# Mutating a nanobody against an HMG box protein

The target is an HMG box domain-containing protein from *Stentor coeruleus*.

Target sequence: MKAPKKPLSAFMIFSIEKRQDVAQEHPEFRANDILKTIALMWKNMSDDEKHVYNQLQKEGRQAYEQEIAVYNQKNMNANIRATNNQRGNDDDSDDYDAC

Starting nanobody, numbered sequentially along its chain: QVKLQESGGGLVQPGESLTLSCAVSVRLDSDYGYGWYRQAPGKQREMVASIISGYVKLYLDSVKGRFTVSRDNTKNTVKLQMNSLKPEDTAIYYCNADYIDGWIFPDYWGQGTQVTVSS

Folding the sequences together gives this model.
Amino acid sequence: MKAPKKPLSAFMIFSIEKRQDVAQEHPEFRANDILKTIALMWKNMSDDEKHVYNQLQKEGRQAYEQEIAVYNQKNMNANIRATNNQRGNDDDSDDYDAC
Amino acid sequence: QVKLQESGGGLVQPGESLTLSCAVSVRLDSDYGYGWYRQAPGKQREMVASIISGYVKLYLDSVKGRFTVSRDNTKNTVKLQMNSLKPEDTAIYYCNADYIDGWIFPDYWGQGTQVTVSS
């Protein structure tokens, strides 16, 4: 099981939403030019305009926190099972009723 | 390399529903955003819906409440449920995979599927 990906920032969410629009409006732009344009758009946005992206970031963080908790529990359980299997394998698969 | 193939387009009446499906040639990967764009004749291509990092969903304002994007990791598919379709939803719909942490262009795109909502 792969570790969950860290949540995106509000700016990253905005960037993903806007990159195609900027690229289409400026076909001559290279990736760095697109990034600069999006960064300027974000900087000039009001707090009210940014609010939707801050809310999406909070939702993503909550989902990540749930996923990382499950991942950590499964990783802990897998380590416990591996330790038990290793101990059992060392003692053979036969029962240990011997003293 | 990622290959994307759309299906489920067609001709429908206003108010009807349609489900688009996108088959992804590789296992769905949290490093990509998967989404749907559309392009009507004479207009620029626009994002309709996207799933980013597997849990953040973005929607075009005009489709919020009518369209739902989802993904199925076991079938490696991305779906767009389109309800209450309107003539202005008429477009070619493209599936897209965009590398989330990088500024990589071009993105991976499907060939598109036509959706037509007759008036």
């Amino acid at each position: 099981m792969k570790a969950p990906k860290k949540p995106l920032s509000a700016f990253m969410i905005f960037s993903i939403e806007k990159r195609q629009d900027v690229a289409q409006e400026h076909p001559e732009f290279r990736a760095n030019d697109i990034l600069k344009t999006i960064a300027l758009m974000w900087k000039n946005m009001s707090d009210d305009e940014k609010h939707v992206y801050n809310q999406l970031q909070k939702e993503g963080r909550q989902a990540y926190e749930q996923e990382i908790a499950v991942y950590n529990q499964k990783n802990m359980n897998a380590n416990i099972r591996a330790t038990n299997n290793q101990r059992g394998n060392d003692d053979d698969s036969d029962d240990y009723d011997a003293c | 390399q990622v290959k994307l193939q759309e299906s489920g387009g067609g001709l429908v009446q206003p108010g009807e529903s349609l489900t688009l499906s996108c088959a992804v040639s590789v296992r769905l990967d949290s490093d990509y955003g998967y989404g749907w764009y559309r392009q009507a004749p004479g207009k620029q291509r626009e994002m309709v819906a996207s799933i980013i990092s597997g849990y953040v969903k973005l929607y075009l304002d005009s489709v919020k409440g009518r369209f739902t994007v989802s993904r199925d990791n076991t079938k490696n598919t991305v779906k767009l449920q389109m309800n209450s379709l309107k003539p202005e939803d008429t477009a070619i719909y493209y599936c897209n995979a965009d590398y989330i942490d990088g500024w990589i262009f071009p993105d991976y795109w499907g060939q598109g599927t036509q959706v037509t909502v007759s008036s």

Nothing here is measured experimentally; the structures and the effects on binding are all computational predictions.

## Trial 1: Isoleucine in place of Leu28, glycine in place of Tyr55

The starting design is our first reference. Its Tyr55, in CDR2, touches target Gly60 and Ala63 and hydrogen-bonds to the backbone of target Lys5; its Leu28 has no steady contact. Would you say these mutations push affinity up or down?

Prediction: Down, a long way. The variant has no reliable binding position, most likely because it loses the tyrosine ring.

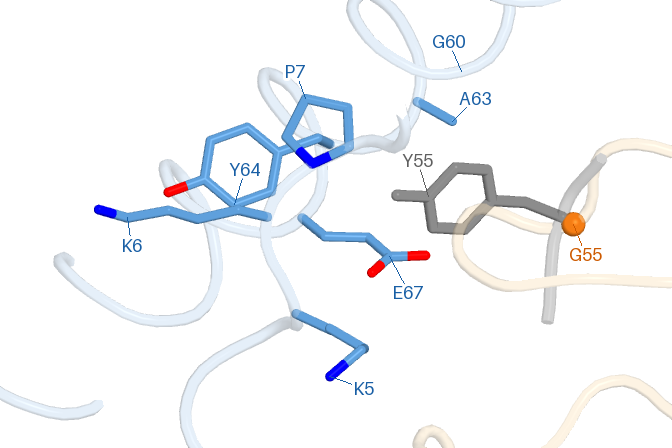
Glycine in place of Tyr55, overlaid on the earlier pose near target Lys5, Gly60 and Ala63, with the old residue gray, the new orange and the target's blue. Each close-up shows one of several predicted models, with close polar atoms joined by dashes; the discussion ignores those that don't recur across predictions.

## Trial 2: Asparagine in place of Tyr55, serine in place of Val56

Next to that same tyrosine, binder Val56 rests against target Leu56. What does replacing both do to affinity?

Prediction: It lowers it. The binder's placement is again uncertain; small polar side chains probably cover this target helix poorly.

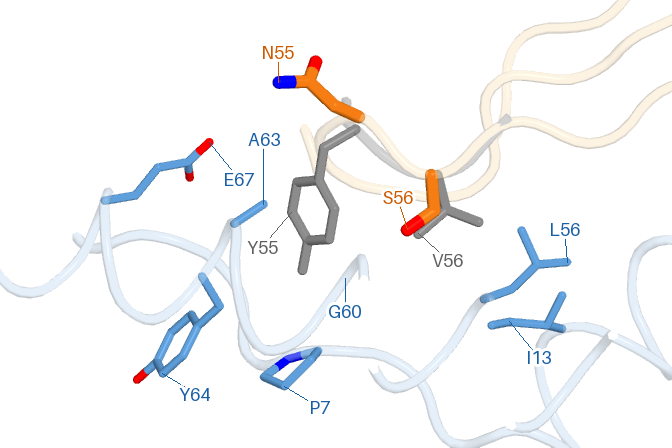
Asparagine and serine in place of Tyr55 and Val56, overlaid on the earlier pose near target Leu56 and Ala63.

## Trial 3: Alanine in place of Gly33, leucine in place of Ile52

Binder Gly33, in CDR1, has no steady contact, while Ile52, in CDR2, touches target Leu8 and Ile16. Do these mutations make the binder stickier?

Prediction: Yes, much stickier, and this becomes the reference. Ala33 meets target Ile16, and Leu52 adds target Ile13 to the old contacts. Together they seem to fit this hydrophobic patch more closely, though neither can take sole credit.

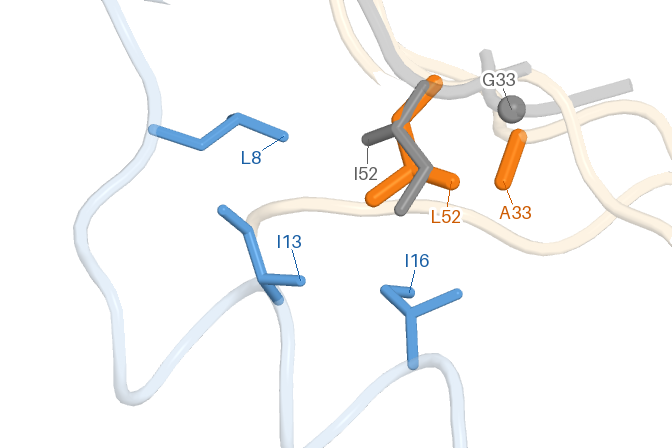
Alanine and leucine in place of Gly33 and Ile52, with target Leu8, Ile13 and Ile16.

## Trial 4: Tyrosine in place of Asp31 and Gly102, aspartate in place of Tyr55

Binder Asp31 forms a salt bridge with target Lys5, Tyr55 now touches target Ala63 and Glu67, and Gly102 makes a backbone hydrogen bond with target Arg19. What is the effect on binding?

Prediction: Negative, strongly so. No dependable complex emerges. Losing the salt bridge and putting an acid near target Glu67 may both contribute.

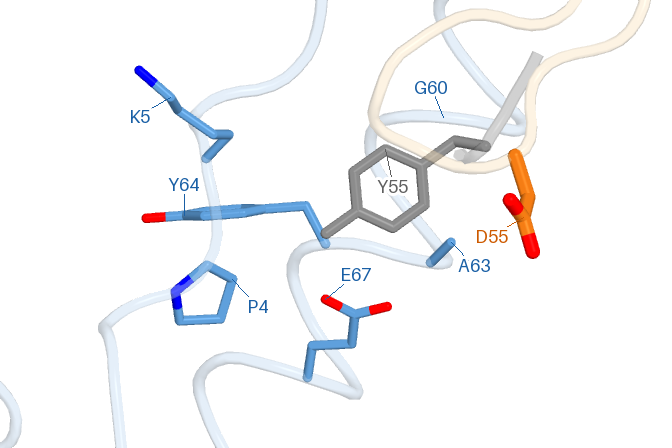
Aspartate in place of Tyr55, overlaid on the earlier pose near target Ala63 and Glu67.

## Trial 5: Asparagine in place of Ser30, glutamate in place of Trp103

Binder Ser30 touches target Lys5, and Trp103, in CDR3, lies against target Arg19 and Leu35. Does this pair favor or disfavor binding?

Prediction: Neither, and the reference stays. Asn30 keeps the lysine contact, while Glu103 only grazes target Ala31. The tryptophan appears dispensable, although a regained hydrogen bond from Tyr55 to the target backbone may mask its loss.

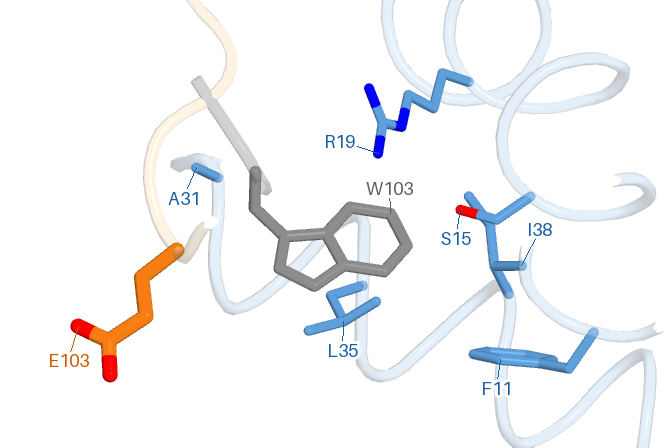
Glutamate in place of Trp103, with target Arg19, Ala31 and Leu35.

## Trial 6: Proline in place of Leu58, asparagine in place of Tyr99

Binder Leu58 sits against target Ile13 and Glu17, and Tyr99 makes a backbone hydrogen bond with target Arg19. Could you tell me whether these mutations are likely to hurt?

Prediction: Yes, badly. The binder cannot be placed with confidence. Proline, lacking a backbone NH, may distort the end of CDR2.

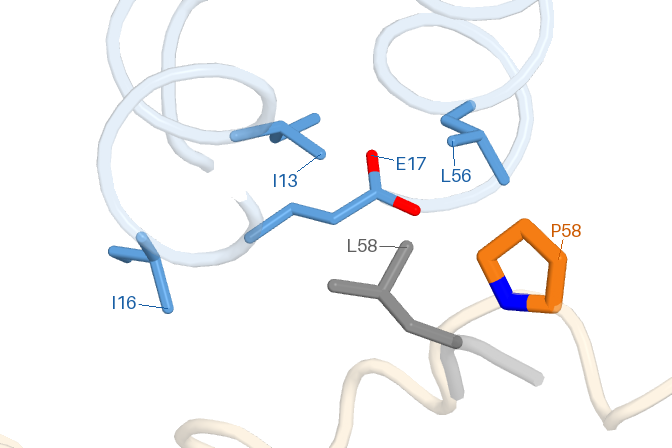
Proline in place of Leu58, with target Ile13 and Glu17.

## Trial 7: Aspartate in place of Arg27, phenylalanine in place of Leu58, arginine in place of Tyr99

Binder Arg27 lies near the like-charged target Lys2; Leu58 and Tyr99 have the contacts just described. In your opinion, does affinity go up or down?

Prediction: Sharply down. With no trustworthy complex, the cause is unclear. Any relief of repulsion is apparently outweighed, perhaps by crowding at position 58 or loss of the tyrosine's support for CDR3.

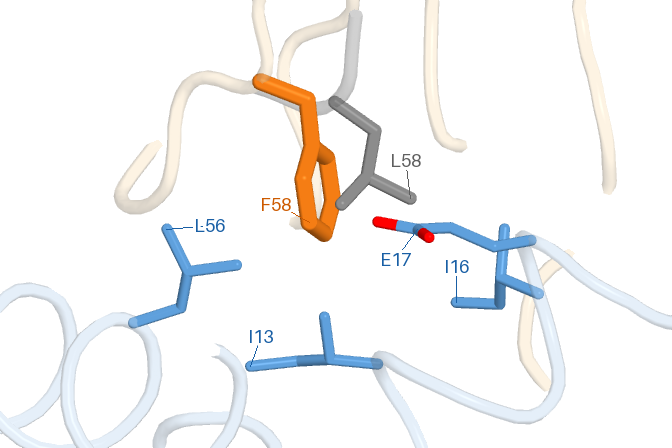
Phenylalanine in place of Leu58, with target Ile13 and Glu17.

## Trial 8: Valine in place of Ile100, isoleucine in place of Phe105

In CDR3, Ile100 touches target Leu8 and Ile16 and makes a backbone hydrogen bond with target Arg19; Phe105 has no steady contact. What happens to affinity?

Prediction: It falls. Both positions keep their contact patterns, so these do not explain it. The shorter valine may fill the hydrophobic patch less well.

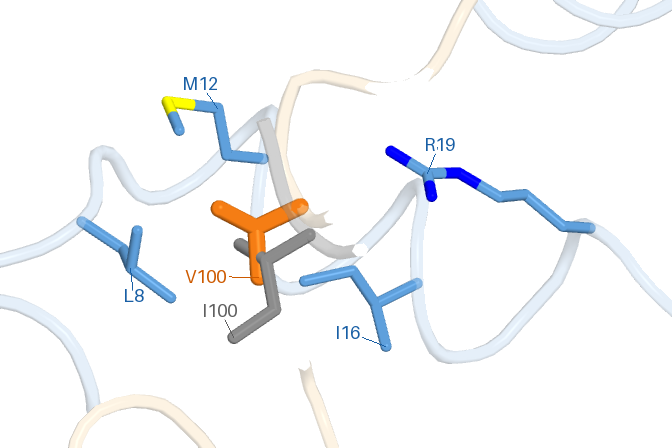
Valine in place of Ile100, with target Leu8, Ile16 and Arg19.

## Trial 9: Isoleucine in place of Leu52, glycine in place of Tyr55, leucine in place of Asp98

Binder Leu52 covers the hydrophobic patch, Tyr55 touches target Ala63 and Glu67, and Asp98 forms a salt bridge with target Arg19. Is this variant stickier?

Prediction: No, far less sticky. The binder shifts, Ile52 misses target Ile13, and Gly55 loses contact. Leu98 gives up the salt bridge and lies against target Ile16 and Arg19. The thinner CDR2 contacts are a plausible cause, but no mutation is isolated.

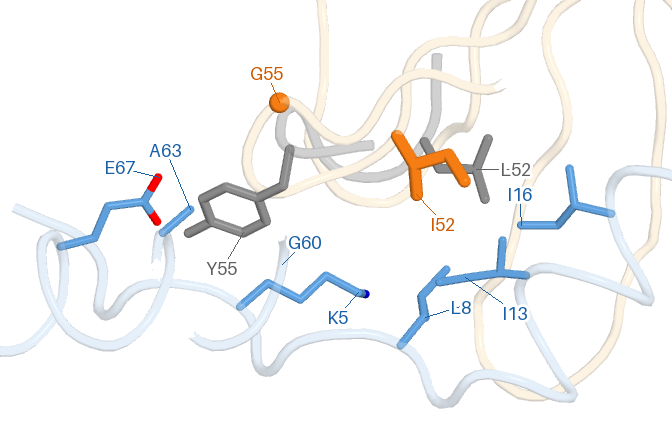
Isoleucine and glycine in place of Leu52 and Tyr55, with target Ile13, Ala63 and Glu67.

## Trial 10: Methionine in place of Ser53, leucine in place of Ile104

Binder Ser53 just brushes target Leu8, and Ile104 has no steady contact. What is the effect on binding?

Prediction: Negative, by a wide margin. Met53 gains contact with target Lys5 and Leu8, which leaves the loss unexplained. Either mutation might strain its loop.

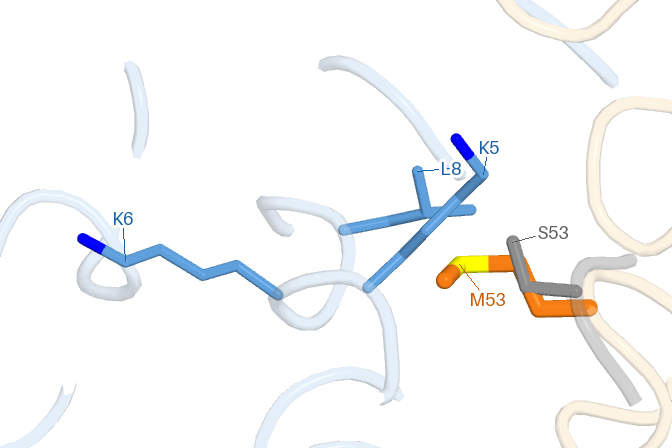
Methionine in place of Ser53, with target Lys5 and Leu8.

## Trial 11: Tyrosine in place of Gly54, tryptophan in place of Phe105

Neither of these binder residues steadily touches the target. Would you say the larger side chains favor or disfavor binding?

Prediction: They favor it, and both enter the reference. Tyr54 lies among target Lys5, Pro7, Gly60, Ala63, Tyr64 and Glu67, hydrogen-bonding to the lysine's backbone. Trp105 reaches target Arg19 and Gln20. Both rings probably bury more surface, with the tyrosine bridging the target's N-terminal loop and a helix.

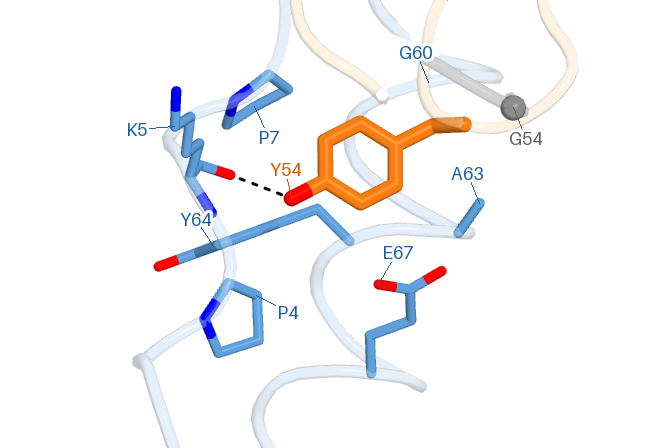
Tyrosine in place of Gly54, with target Lys5, Pro7, Ala63 and Tyr64.

## Trial 12: Asparagine in place of Ser30, proline in place of Ser53, leucine in place of Asp98

Binder Ser30 and Ser53 only skim target Lys5 and Leu8, respectively, while Asp98 pairs with target Arg19. Are these mutations likely to hurt the interaction?

Prediction: No, they should help, and this becomes the reference. Pro53 settles against target Leu8, Leu98 meets target Ile16 and Arg19, and Asn30 grazes target Glu67. Trp105 also gains target Met12 and Ser15. Nonpolar contact seems to repay the lost salt bridge, suggesting that the CDR2 mutations drive the loss in trial 9.

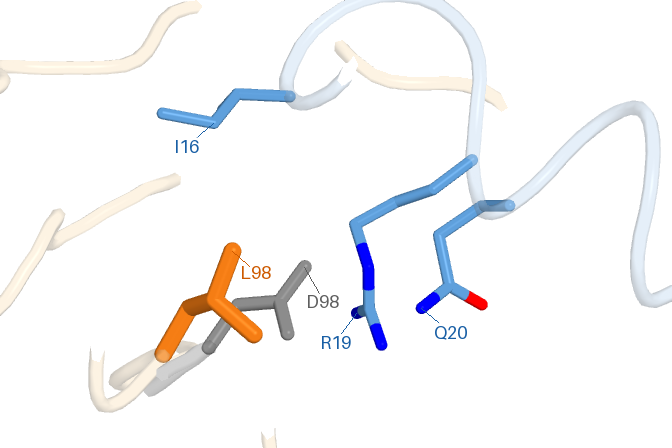
Leucine in place of Asp98, with target Ile16 and Arg19.

## Trial 13: Lysine in place of Tyr59, glutamate in place of Leu98, tyrosine in place of Asp101

Binder Tyr59 has no steady contact, Leu98 touches target Ile16 and Arg19, and Asp101 forms a salt bridge with target Lys5. Which way do you think affinity moves?

Prediction: Down. Glu98 pairs with target Arg19, Tyr101 trades its salt bridge for contact with target Lys5, Leu8 and Met12, and Lys59 stays uninvolved. Binder Ala33, Pro53 and Trp105 lose nonpolar contacts, which may outweigh the gains.

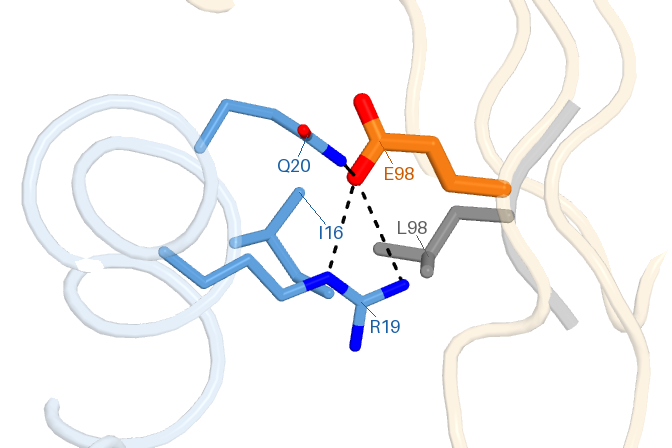
Glutamate in place of Leu98, with target Ile16, Arg19 and Gln20.

## Trial 14: Aspartate in place of Tyr54, isoleucine in place of Leu98

Binder Tyr54 spans the target's loop and helix, and Leu98 touches target Ile16 and Arg19. What does this pair do to affinity?

Prediction: It lowers it greatly. Asp54 touches target Pro7 and Leu8 but misses the helix, and Ile98 loses target Ile16. Both reach and side-chain shape probably matter.

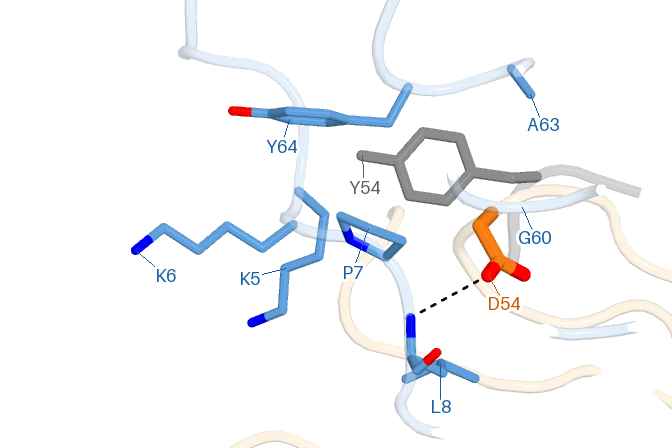
Aspartate in place of Tyr54, with target Pro7, Leu8 and Tyr64.

## Trial 15: Tryptophan in place of Ala33, arginine in place of Leu52

Both binder residues touch target Ile16, and Leu52 also meets target Leu8 and Ile13. Does the binder become stickier?

Prediction: No, much less sticky. No convincing bound arrangement appears. A bulky ring and a charge presumably suit this snug hydrophobic patch poorly.

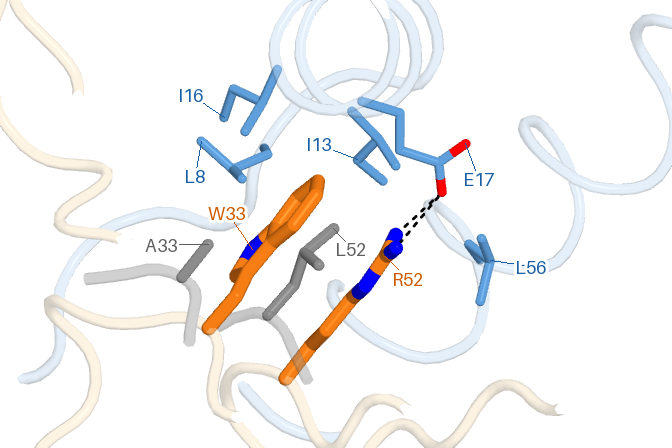
Tryptophan and arginine in place of Ala33 and Leu52, with target Leu8, Ile13 and Ile16.

## Trial 16: Glycine in place of Leu52, phenylalanine in place of Tyr59

Binder Leu52 covers that same patch, whereas Tyr59 has no steady contact. What verdict describes the effect on binding?

Prediction: Negative, and heavily so. Neither new residue holds onto the target. Uncovering the patch is a likelier cause than removing the tyrosine's hydroxyl.

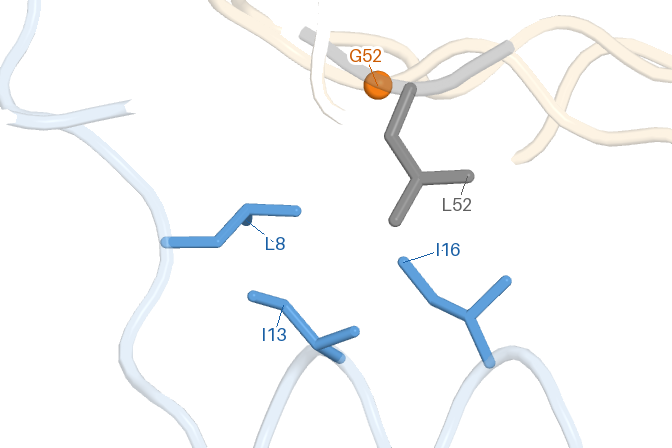
Glycine in place of Leu52, with target Leu8, Ile13 and Ile16.

## Trial 17: Glutamine in place of Asn30, leucine in place of Ala33, asparagine in place of Asp107

Binder Asn30 grazes target Glu67, and Ala33 touches target Ile16. Asp107 forms a salt bridge with target Arg19 and a hydrogen bond with target Gln20. Is binding favored or disfavored?

Prediction: Strongly disfavored. Gln30 and Leu33 keep the old contacts, but Asn107 loses its partners and Leu98 leaves target Ile16. The missing charge and crowding by Leu33 could both contribute.

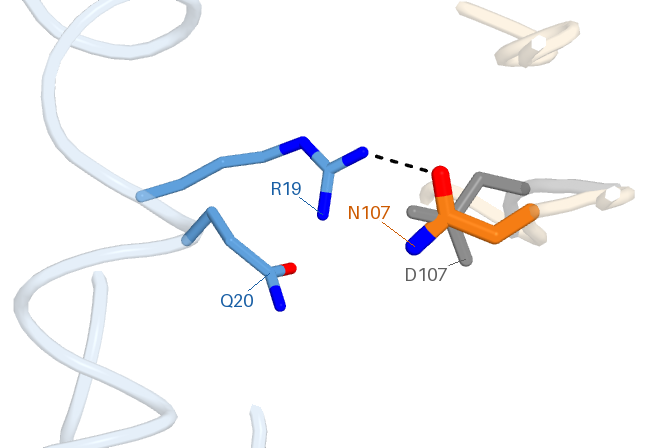
Asparagine in place of Asp107, with target Arg19 and Gln20.

## Trial 18: Isoleucine in place of Ala33, aspartate in place of Leu98

Binder Ala33 and Leu98 share target Ile16, and Leu98 also touches target Arg19. Would you expect these mutations to hurt?

Prediction: Yes, a great deal. Ile33 still touches target Ile16, while Asp98 leaves it and restores the salt bridge. Binder Pro53 and Trp105 lose nonpolar contacts, as in trial 13, so an acid here may unsettle the improved packing; the bulkier Ile33 may share the blame.

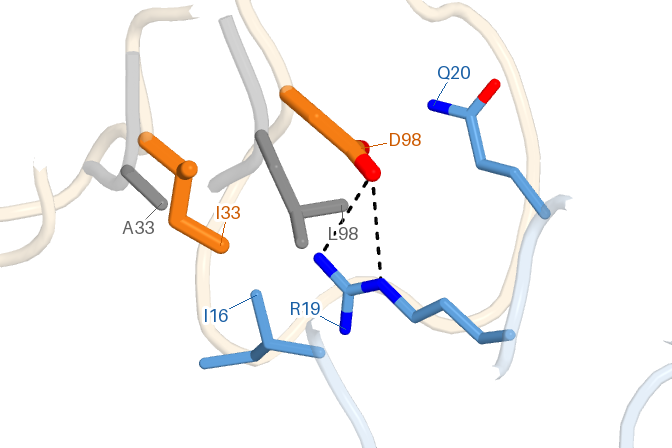
Isoleucine and aspartate in place of Ala33 and Leu98, with target Ile16 and Arg19.

## Trial 19: Arginine in place of Asn30, valine in place of Ala33, glutamate in place of Asp101

Binder Asn30 brushes target Glu67, Ala33 touches target Ile16, and Asp101 pairs with target Lys5. Do you think affinity goes up or down?

Prediction: Neither direction, it seems, so the reference stays. Arg30 gains a salt bridge with target Glu67, Glu101 loses the one with target Lys5, and Val33 keeps target Ile16. The gain and loss may cancel.

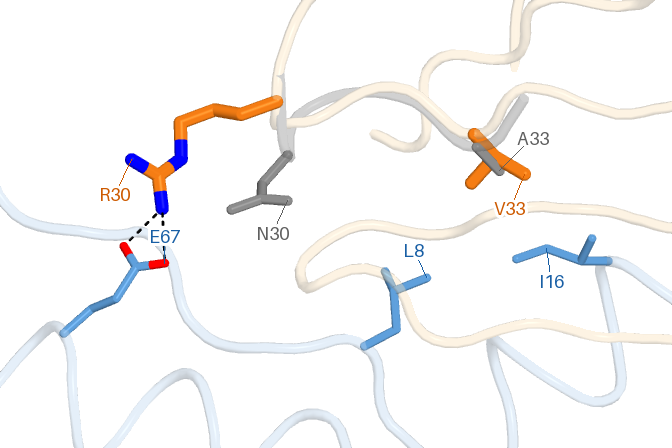
Arginine and valine in place of Asn30 and Ala33, with target Ile16 and Glu67.

## The final design and what this target wants

The best design is that of trial 12, predicted to bind far better than the start. It carries Ala33 and Leu52 from trial 3, Tyr54 and Trp105 from trial 11, and its own Asn30, Pro53 and Leu98.

Final sequence: QVKLQESGGGLVQPGESLTLSCAVSVRLDNDYAYGWYRQAPGKQREMVASILPYYVKLYLDSVKGRFTVSRDNTKNTVKLQMNSLKPEDTAIYYCNALYIDGWIWPDYWGQGTQVTVSS

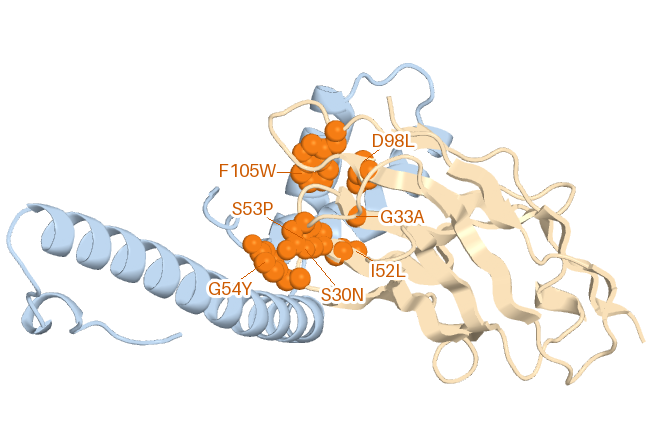
The final complex, with the target pale blue, the binder pale orange and the side chains that differ from the start as orange spheres.

The predictions favor closely fitted nonpolar side chains over target Leu8, Ile13 and Ile16: leucines at binder positions 52, 58 and 98, proline at 53, isoleucine at 100, and alanine or perhaps valine at 33. Around this patch they favor aromatic rings, with Tyr54 between the target's loop and helix and Trp105 against target Met12, Ser15 and Arg19. Acids complete the fit, with Asp31 and Asp101 meeting target Lys5 and Asp107 meeting target Arg19. Positions 30 and 103 appear tolerant.

Because the mutations come in groups, each preference is an inference. With that caution, the predictions argue against large side chains at 33, glycine or arginine at 52, small replacements for Tyr54 or the earlier designs' Tyr55, neutralizing Asp107, and trading a well-seated Leu98 for a salt bridge.